Mutating a minibinder against a PPOX class oxidoreductase

The target is a PPOX class F420-dependent oxidoreductase from Chloroflexota.

Target sequence: MAGHGPARFSETVRRFLEASRVPGILATVGRSGGPVTSAVWFALAGDTILVSTPAEGTKARNVRADGRVSFIVDSKERPYHGVAIEGVATIVDDADLRQWRTIARRYLGDDVSPEMRTRAESGARAIIEVVPHRVRTWNLPDTE

Starting binder sequence: MEKYIPFRVKTILFDEDGKEIANFVDTFALTKKGLAEEVDSDASEDDLLLAVAKKYAREALERTDADSVKVVLRNDDKVFIVSKKR

Computed backbone of the complex, before any changes:
């Protein structure tokens, strides 16, 4: 991304992302250089997006090899609107599962079961931390 | 060493009755060299930002059926506004 630097989330974008409870779509660069997409749960942390993933999974390996990512959260109901983010991601360990619990609670609330926690604990987890470099929106309902 | 110039470009489309039919916001940062390349020009930073706003307005009318467009580009405390009618 020659000529591009980090971007910040506007208050409108922040509110949209924080209110969303649907999976986002994360694109990573695959081993062959092509795009690989996944539906992911996410959380917002300041001006970054956090995604939990198995530390030895495909998403983590892709990000370690090439940090360029794209991420989108959109509405599936009319009127259609959303946020698309181009950015750079890094991997951070989540050994105590703190970030995993934060993300999981956003989607499941109090329904995060002991079985889900045990499964998460059975393998190492990592956090994909996305720093936005370009943020695009269409038809967001706020007046900013 | 590279200085990035952050900016936010809001593009609002209107129909012939003046009703807003869509809006888009594009937020990113470029170096002055990147700005110059974006608009294929070499000028002051302010003139480059104005040229970006004009480019967004022109392209919006070229790519849509909108009757008119308003582009608001913000860079820190500076605001550039371009309106264009079909």
């Amino acid at each position: 991304m020659a000529g591009h630097g980090p971007a910040r989330f506007s208050e409108t974008v922040r509110r949209f992302l924080e209110a969303s409870r649907v999976p986002g779509i994360l694109a990573t660069v695959g081993r062959s250089g092509g795009p690989v997409t996944s539906a992911v749960w996410f959380a917002l942390a300041g001006d970054t997006i956090l995604v939990s993933t198995p530390a030895e999974g495909t998403k983590a390996r892709n990000v370690r090899a090439d940090g360029r990512v794209s991420f989108i959260v959109d509405s599936k109901e009319r009127p259609y609107h959303g946020v698309a983010i181009e950015g750079v991601a890094t991997i951070v360990d989540d050994a105590d599962l703190r970030q995993w619990r934060t993300i999981a609670r956003r989607y499941l609330g109090d329904d995060v079961s002991p079985e889900m926690r045990t499964r998460a604990e059975s393998g190492a987890r990592a956090i994909i931390e996305v720093v936005p470099h370009r943020v695009r929106t269409w038809n967001l309902p706020d007046t900013e | 060493m590279e200085k990035y110039i952050p900016f936010r470009v809001k593009t609002i489309l209107f129909d012939e009755d003046g009703k807003e039919i869509a809006n888009f916001v594009d937020t990113f940062a470029l170096t002055k060299k990147g700005l110059a390349e974006e608009v294929d020009s070499d000028a002051s930073e302010d003139d480059l930002l104005l040229a970006v706003a004009k480019k967004y307005a022109r392209e919006a009318l070229e790519r849509t059926d909108a009757d008119s467009v308003k582009v608001v580009l913000r860079n820190d405390d500076k605001v550039f506004i371009v309106s264009k009618k079909r």

All structures and effects on binding described here are computed predictions, not measurements.

1. The first candidate carries F28M in the binder's second strand, where Phe28 rests against target His4 and Arg134. The predicted binding call is a gain. Met28 keeps the Arg134 contact and gives up His4, while binder Val25 adds a hydrogen bond to target Thr137. A flexible side chain may fit here more easily than a ring. This candidate becomes the baseline.

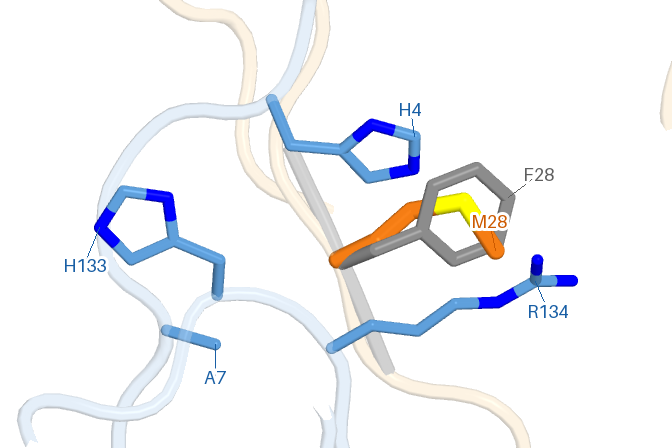
F28M is shown with target His4, Ala7, His133 and Arg134, with the old side chain in gray, the new one in orange and the target residues in blue. These views use one predicted model apiece and draw its polar contacts as dashes; the discussion ignores those that don't recur across predictions.

2. This candidate combines M28R and A29H. Met28 touches target Arg134, and Ala29 lies against target Gly5, their backbones hydrogen bonded. According to the structural model, the pair decreases binding. Arg28 bonds to target His4 but brings positive charge near Arg134, while His29 touches target Gly5 and Ala7 without the backbone bond. Either change could be responsible.

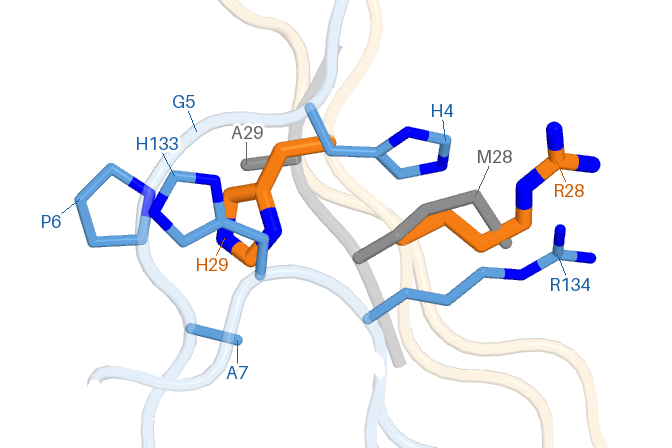
A29H and M28R are shown with target His4, Gly5, Pro6, Ala7, His133 and Arg134.

3. K10R changes a first-strand lysine that forms a salt bridge with target Asp142. The sequence containing it is predicted to bind more loosely. Arg10 makes the same bridge, so the contacts do not explain the loss.

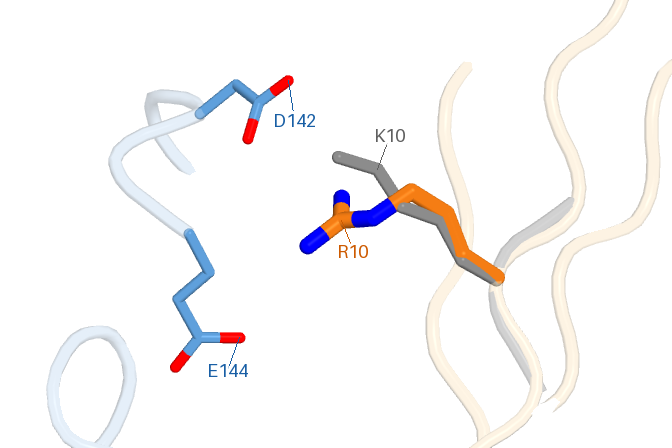
K10R is shown with target Asp142 and Glu144.

4. R8K and F24R come together. Binder Arg8, in the first strand, grazes target Ser10 and Glu144, and Phe24, in the second, lies against target Trp138. When the pair is modeled, the complex is destabilized. Lys8 only brushes Glu144, and Arg24 makes little contact with target Thr137 or Trp138. Lost aromatic packing is a plausible cause, though neither mutation is tested alone.

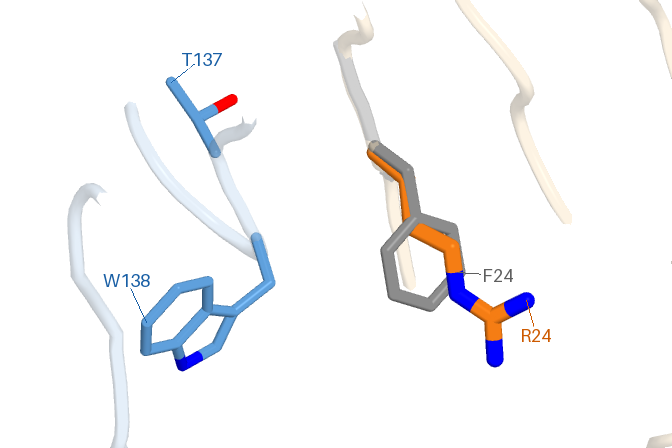
F24R is shown with target Thr137 and Trp138.

5. Y4F removes the hydroxyl from a loop tyrosine that contacts target Gly3, His4 and Gly5. The predicted binding call is essentially no change. Phe4 still meets His4 and Gly5, and binder Arg8 gains a salt bridge to target Asp142. The hydroxyl appears dispensable, but the baseline keeps Tyr4.

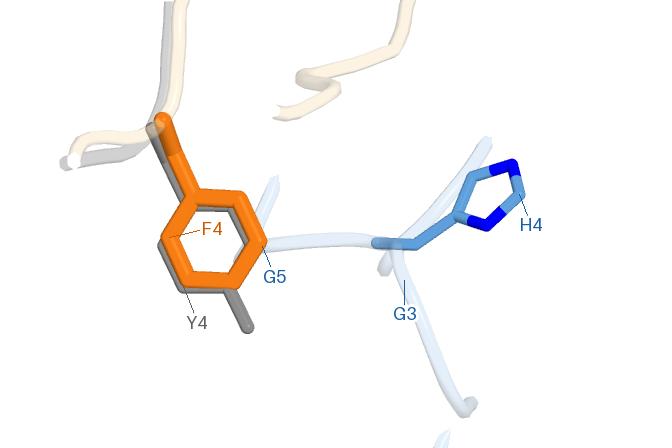
Y4F is shown with target Gly3, His4 and Gly5.

6. Y56L replaces a tyrosine in the binder's second helix that only just reaches target Arg134. According to the structural model, it greatly decreases binding. Leu56 has no lasting target contact, although binder Asp26 and Thr31 now touch target Arg136 and Gly3, respectively. These contacts do not explain so large a loss; Tyr56 may support the binder's own fold.

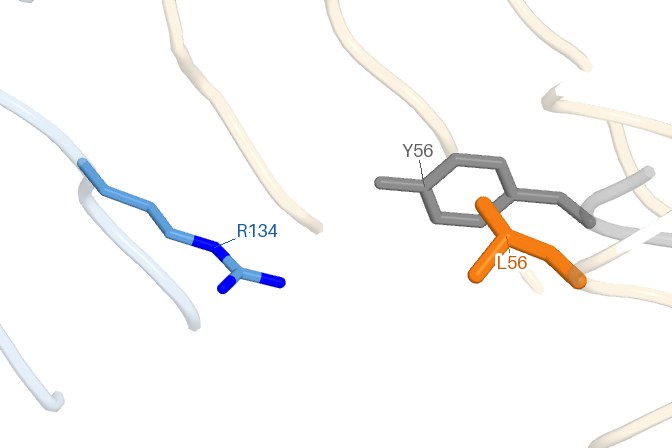
Y56L is shown with target Arg134.

7. F24M and A29G alter the residues lying against target Trp138 and Gly5, respectively. The sequence containing both is predicted to bind more loosely. Met24 still touches Trp138, and Gly29 keeps the backbone bond to Gly5 but loses the packing. The missing ring, the missing methyl group or a more flexible strand could each contribute.

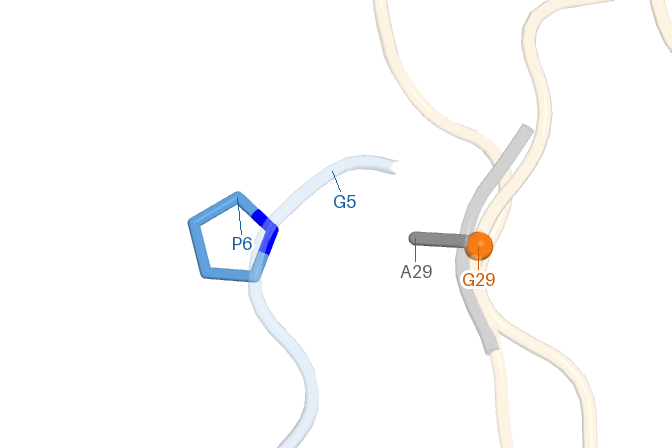
A29G is shown with target Gly5 and Pro6.

8. K10P puts proline in place of the lysine paired with target Asp142. When it is modeled, the complex is strongly destabilized. Pro10 makes no steady target contact, and binder Ala29 loses its packing against target Gly5, although binder Arg8 and Val25 now reach Asp142. Besides removing a charge, proline lacks a backbone NH and probably disturbs the first strand.

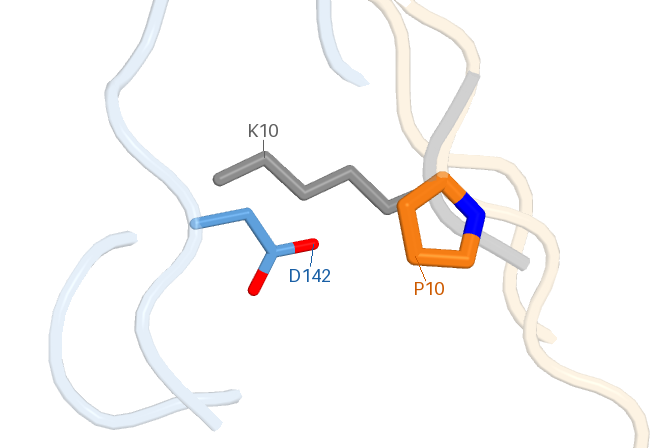
K10P is shown with target Asp142.

9. This candidate carries V25Y and M28R. Val25 bonds through its backbone to target Thr137, and Met28 touches target Arg134. The predicted binding call is a loss. Tyr25 keeps those bonds, leans on Thr137 and hydrogen bonds to target Asp142. Arg28 again bonds to target His4 and sits near Arg134. Charge repulsion may outweigh the added contacts, but the two mutations cannot be separated.

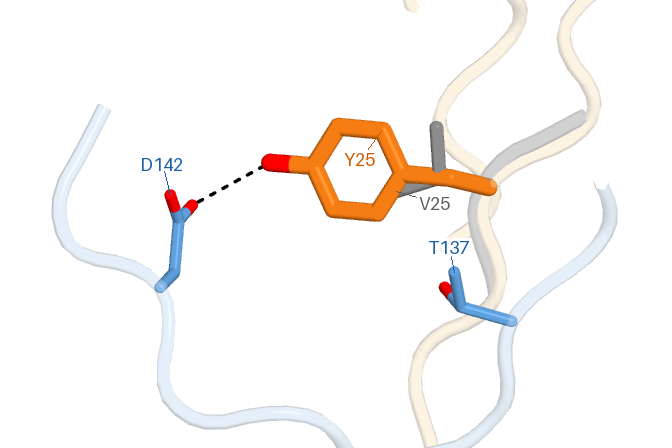
V25Y is shown with target Thr137 and Asp142.

10. A29K lengthens the small residue that sits against target Gly5 and pairs with its backbone. According to the structural model, it decreases binding. Lys29 touches target Gly5 and Pro6 and bonds to the Pro6 backbone, but the Gly5 bond disappears, as it does with His29. Larger side chains seem to disrupt this pairing.

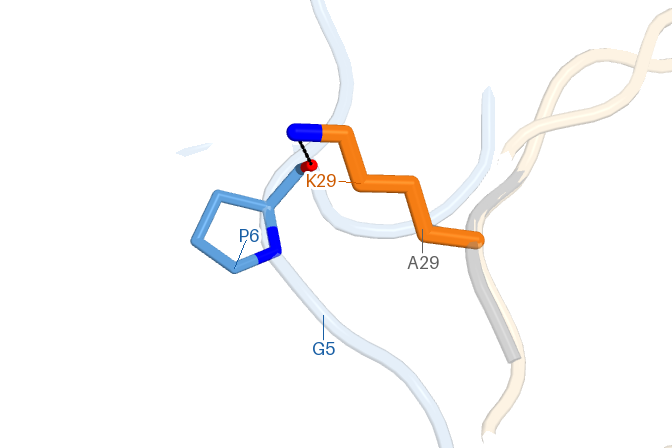
A29K is shown with target Gly5 and Pro6.

11. D26K reverses the charge of a second-strand aspartate that forms salt bridges with target Arg134 and Arg136. The sequence containing it is predicted to bind far more loosely. The model cannot place this binder reliably, so no new contacts can be read. Lysine is probably repelled by the arginines that attract aspartate.

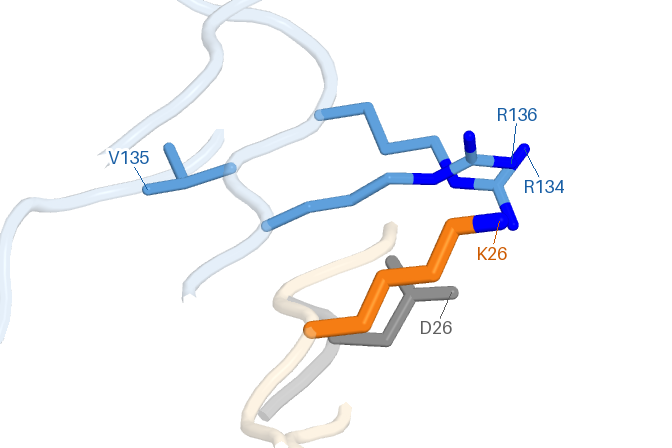
D26K, laid onto the baseline's pose, is shown with target Arg134, Val135 and Arg136.

12. F24Y and M28F change the residues touching target Trp138 and Arg134, respectively. When they are modeled, the complex is destabilized. Tyr24 still meets Trp138, and Phe28 contacts target His4 as well as Arg134. Binder Arg8 gains a bridge to target Asp142, while binder Ala29 loses its packing against target Gly5. Undoing F28M could account for the loss, leaving the effect of Tyr24 uncertain.

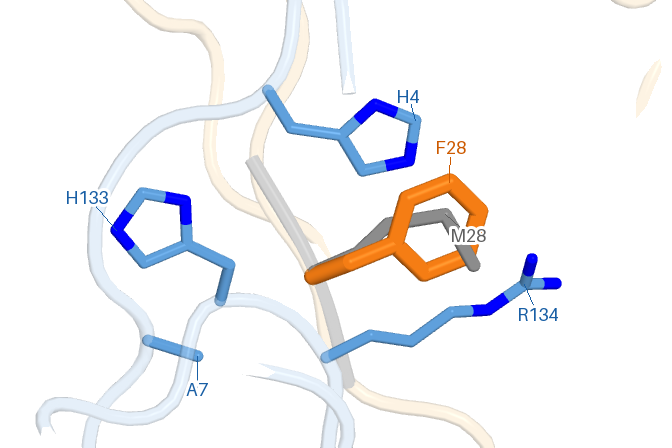
M28F is shown with target His4, Ala7, His133 and Arg134.

13. M28Y replaces the methionine beside target Arg134. The predicted binding call is a loss. Tyr28 touches target His4 and Arg134, as phenylalanine does, and binder Asp26 adds packing against target Arg136. Both rings fare worse than methionine, suggesting that fit matters more here than reaching His4.

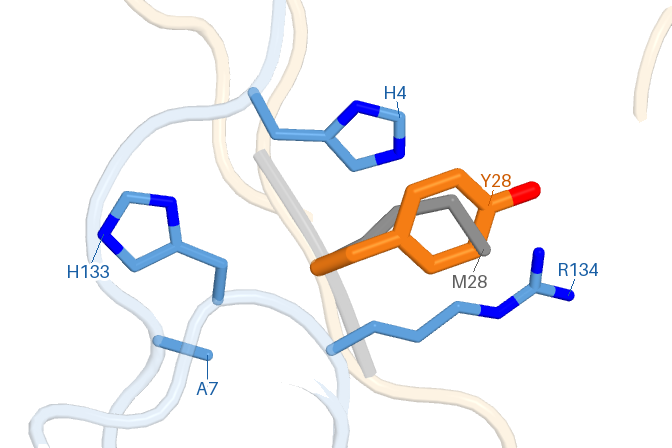
M28Y is shown with target His4, Ala7, His133 and Arg134.

14. A43G trims a binder loop residue with no persistent target contact. According to the structural model, it leaves binding about the same. Gly43 also stays clear of the target, which probably explains the result, although binder Arg8 gains a bridge to target Asp142. The baseline still carries only F28M.

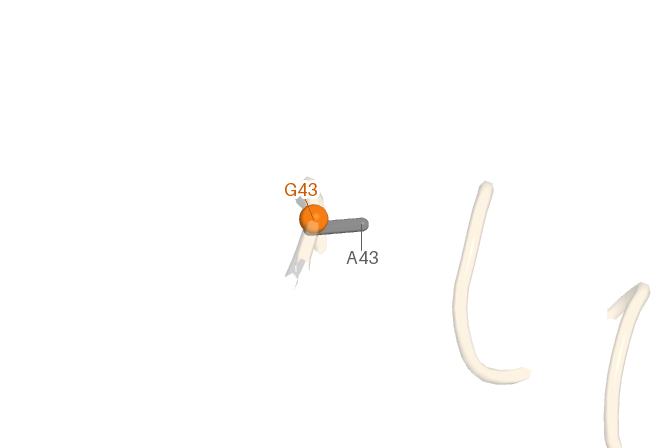
A43G is shown with no target residue close enough to draw.

15. V25T and G34T come together. Val25 bonds through its backbone to target Thr137, while Gly34, in the binder's first helix, has no steady target contact. The sequence containing both is predicted to bind more tightly. Thr25, branched like valine but bearing a hydroxyl, adds a side-chain hydrogen bond to Thr137. Binder Thr34 and Thr31 both settle against target Gly3. Either site may supply the gain, and both mutations enter the baseline.

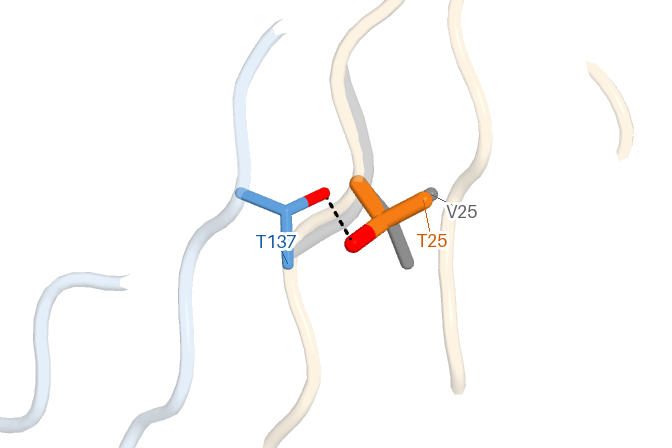
V25T is shown with target Thr137.

16. Y4F is tried on the new baseline, where Tyr4 contacts target Gly3, His4 and Gly5. When it is modeled, the complex is essentially unaffected. Phe4 keeps these contacts, and binder Asp26 gains a salt bridge to target Arg136. Again the ring seems sufficient, and the mutation is not carried forward.

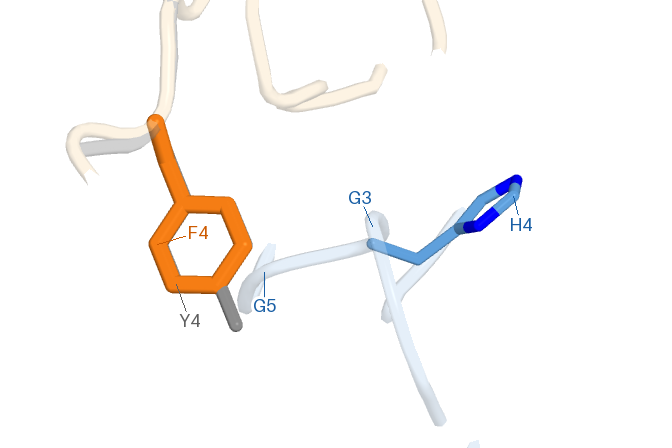
Y4F is shown with target Gly3, His4 and Gly5.

17. A22W and D26S both lie in the second strand. Ala22 grazes target Asn139, while Asp26 forms a salt bridge with target Arg134 and touches Arg136. The predicted binding call is a large loss. Trp22 lies against Asn139, and Ser26 makes only a hydrogen bond to Arg134. Losing the negative charge is a likely cause, consistent with D26K, though the bulky tryptophan may contribute.

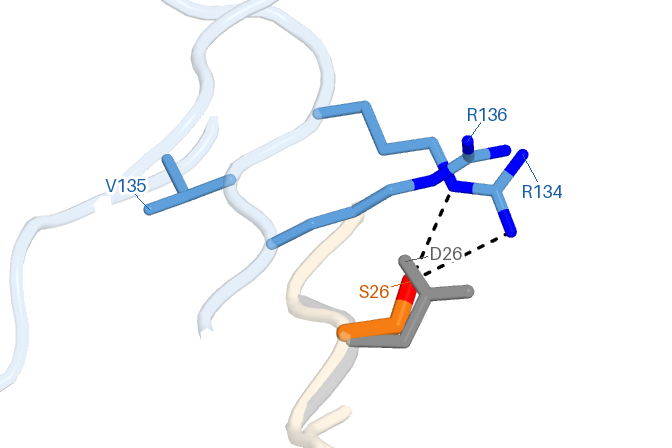
D26S is shown with target Arg134, Val135 and Arg136.

18. R8S shortens binder Arg8, which lightly brushes target Ser10. According to the structural model, it leaves binding about the same. Ser8 has no lasting target contact. Binder Lys10 trades its bridge to target Asp142 for contact with Glu144, and binder Asn23 gains a hydrogen bond to target Thr143. These shifts may offset each other, and the baseline stays.

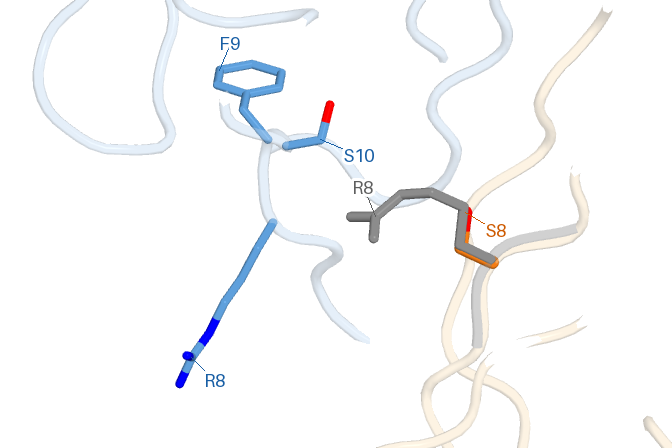
Binder mutation R8S is shown with target Arg8, Phe9 and Ser10.

The best design is candidate 15, which carries V25T, F28M and G34T. It is predicted to bind far better than the starting design, and its interface is modeled with confidence.

Final binder sequence: MEKYIPFRVKTILFDEDGKEIANFTDTMALTKKTLAEEVDSDASEDDLLLAVAKKYAREALERTDADSVKVVLRNDDKVFIVSKKR

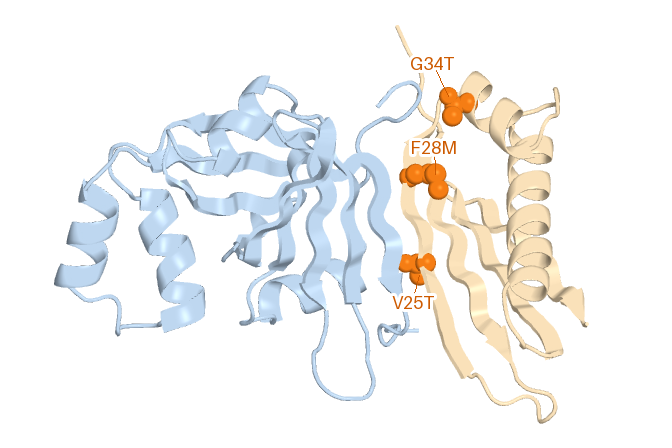
The final complex is shown with the target in pale blue, the binder in pale orange and the side chains that differ from the start as orange spheres.

For this target, the predictions favor a binder strand that pairs backbone to backbone with the target, joining binder positions 23, 25 and 27 to target Asn139, Thr137 and Val135. Binder Ala29 and Thr31 extend the pairing to target Gly5 and Gly3, with binder Tyr4, Leu30 and Thr34 lying against that same loop.

The favored side chains are a negative aspartate at 26 beside target Arg134 and Arg136, a flexible methionine at 28, and a small alanine at 29. Phenylalanine at 24 appears to suit target Trp138, though its replacements are tested only in pairs. Threonines at 25 and 34 help when introduced together. Lysine is preferred at 10, near target Asp142, and either tyrosine or phenylalanine serves at 4.

The predictions argue against positive charge at 26 and probably at 28, aromatic rings at 28, long side chains at 29 and proline at 10. They also favor keeping binder Tyr56, even though it scarcely reaches the target.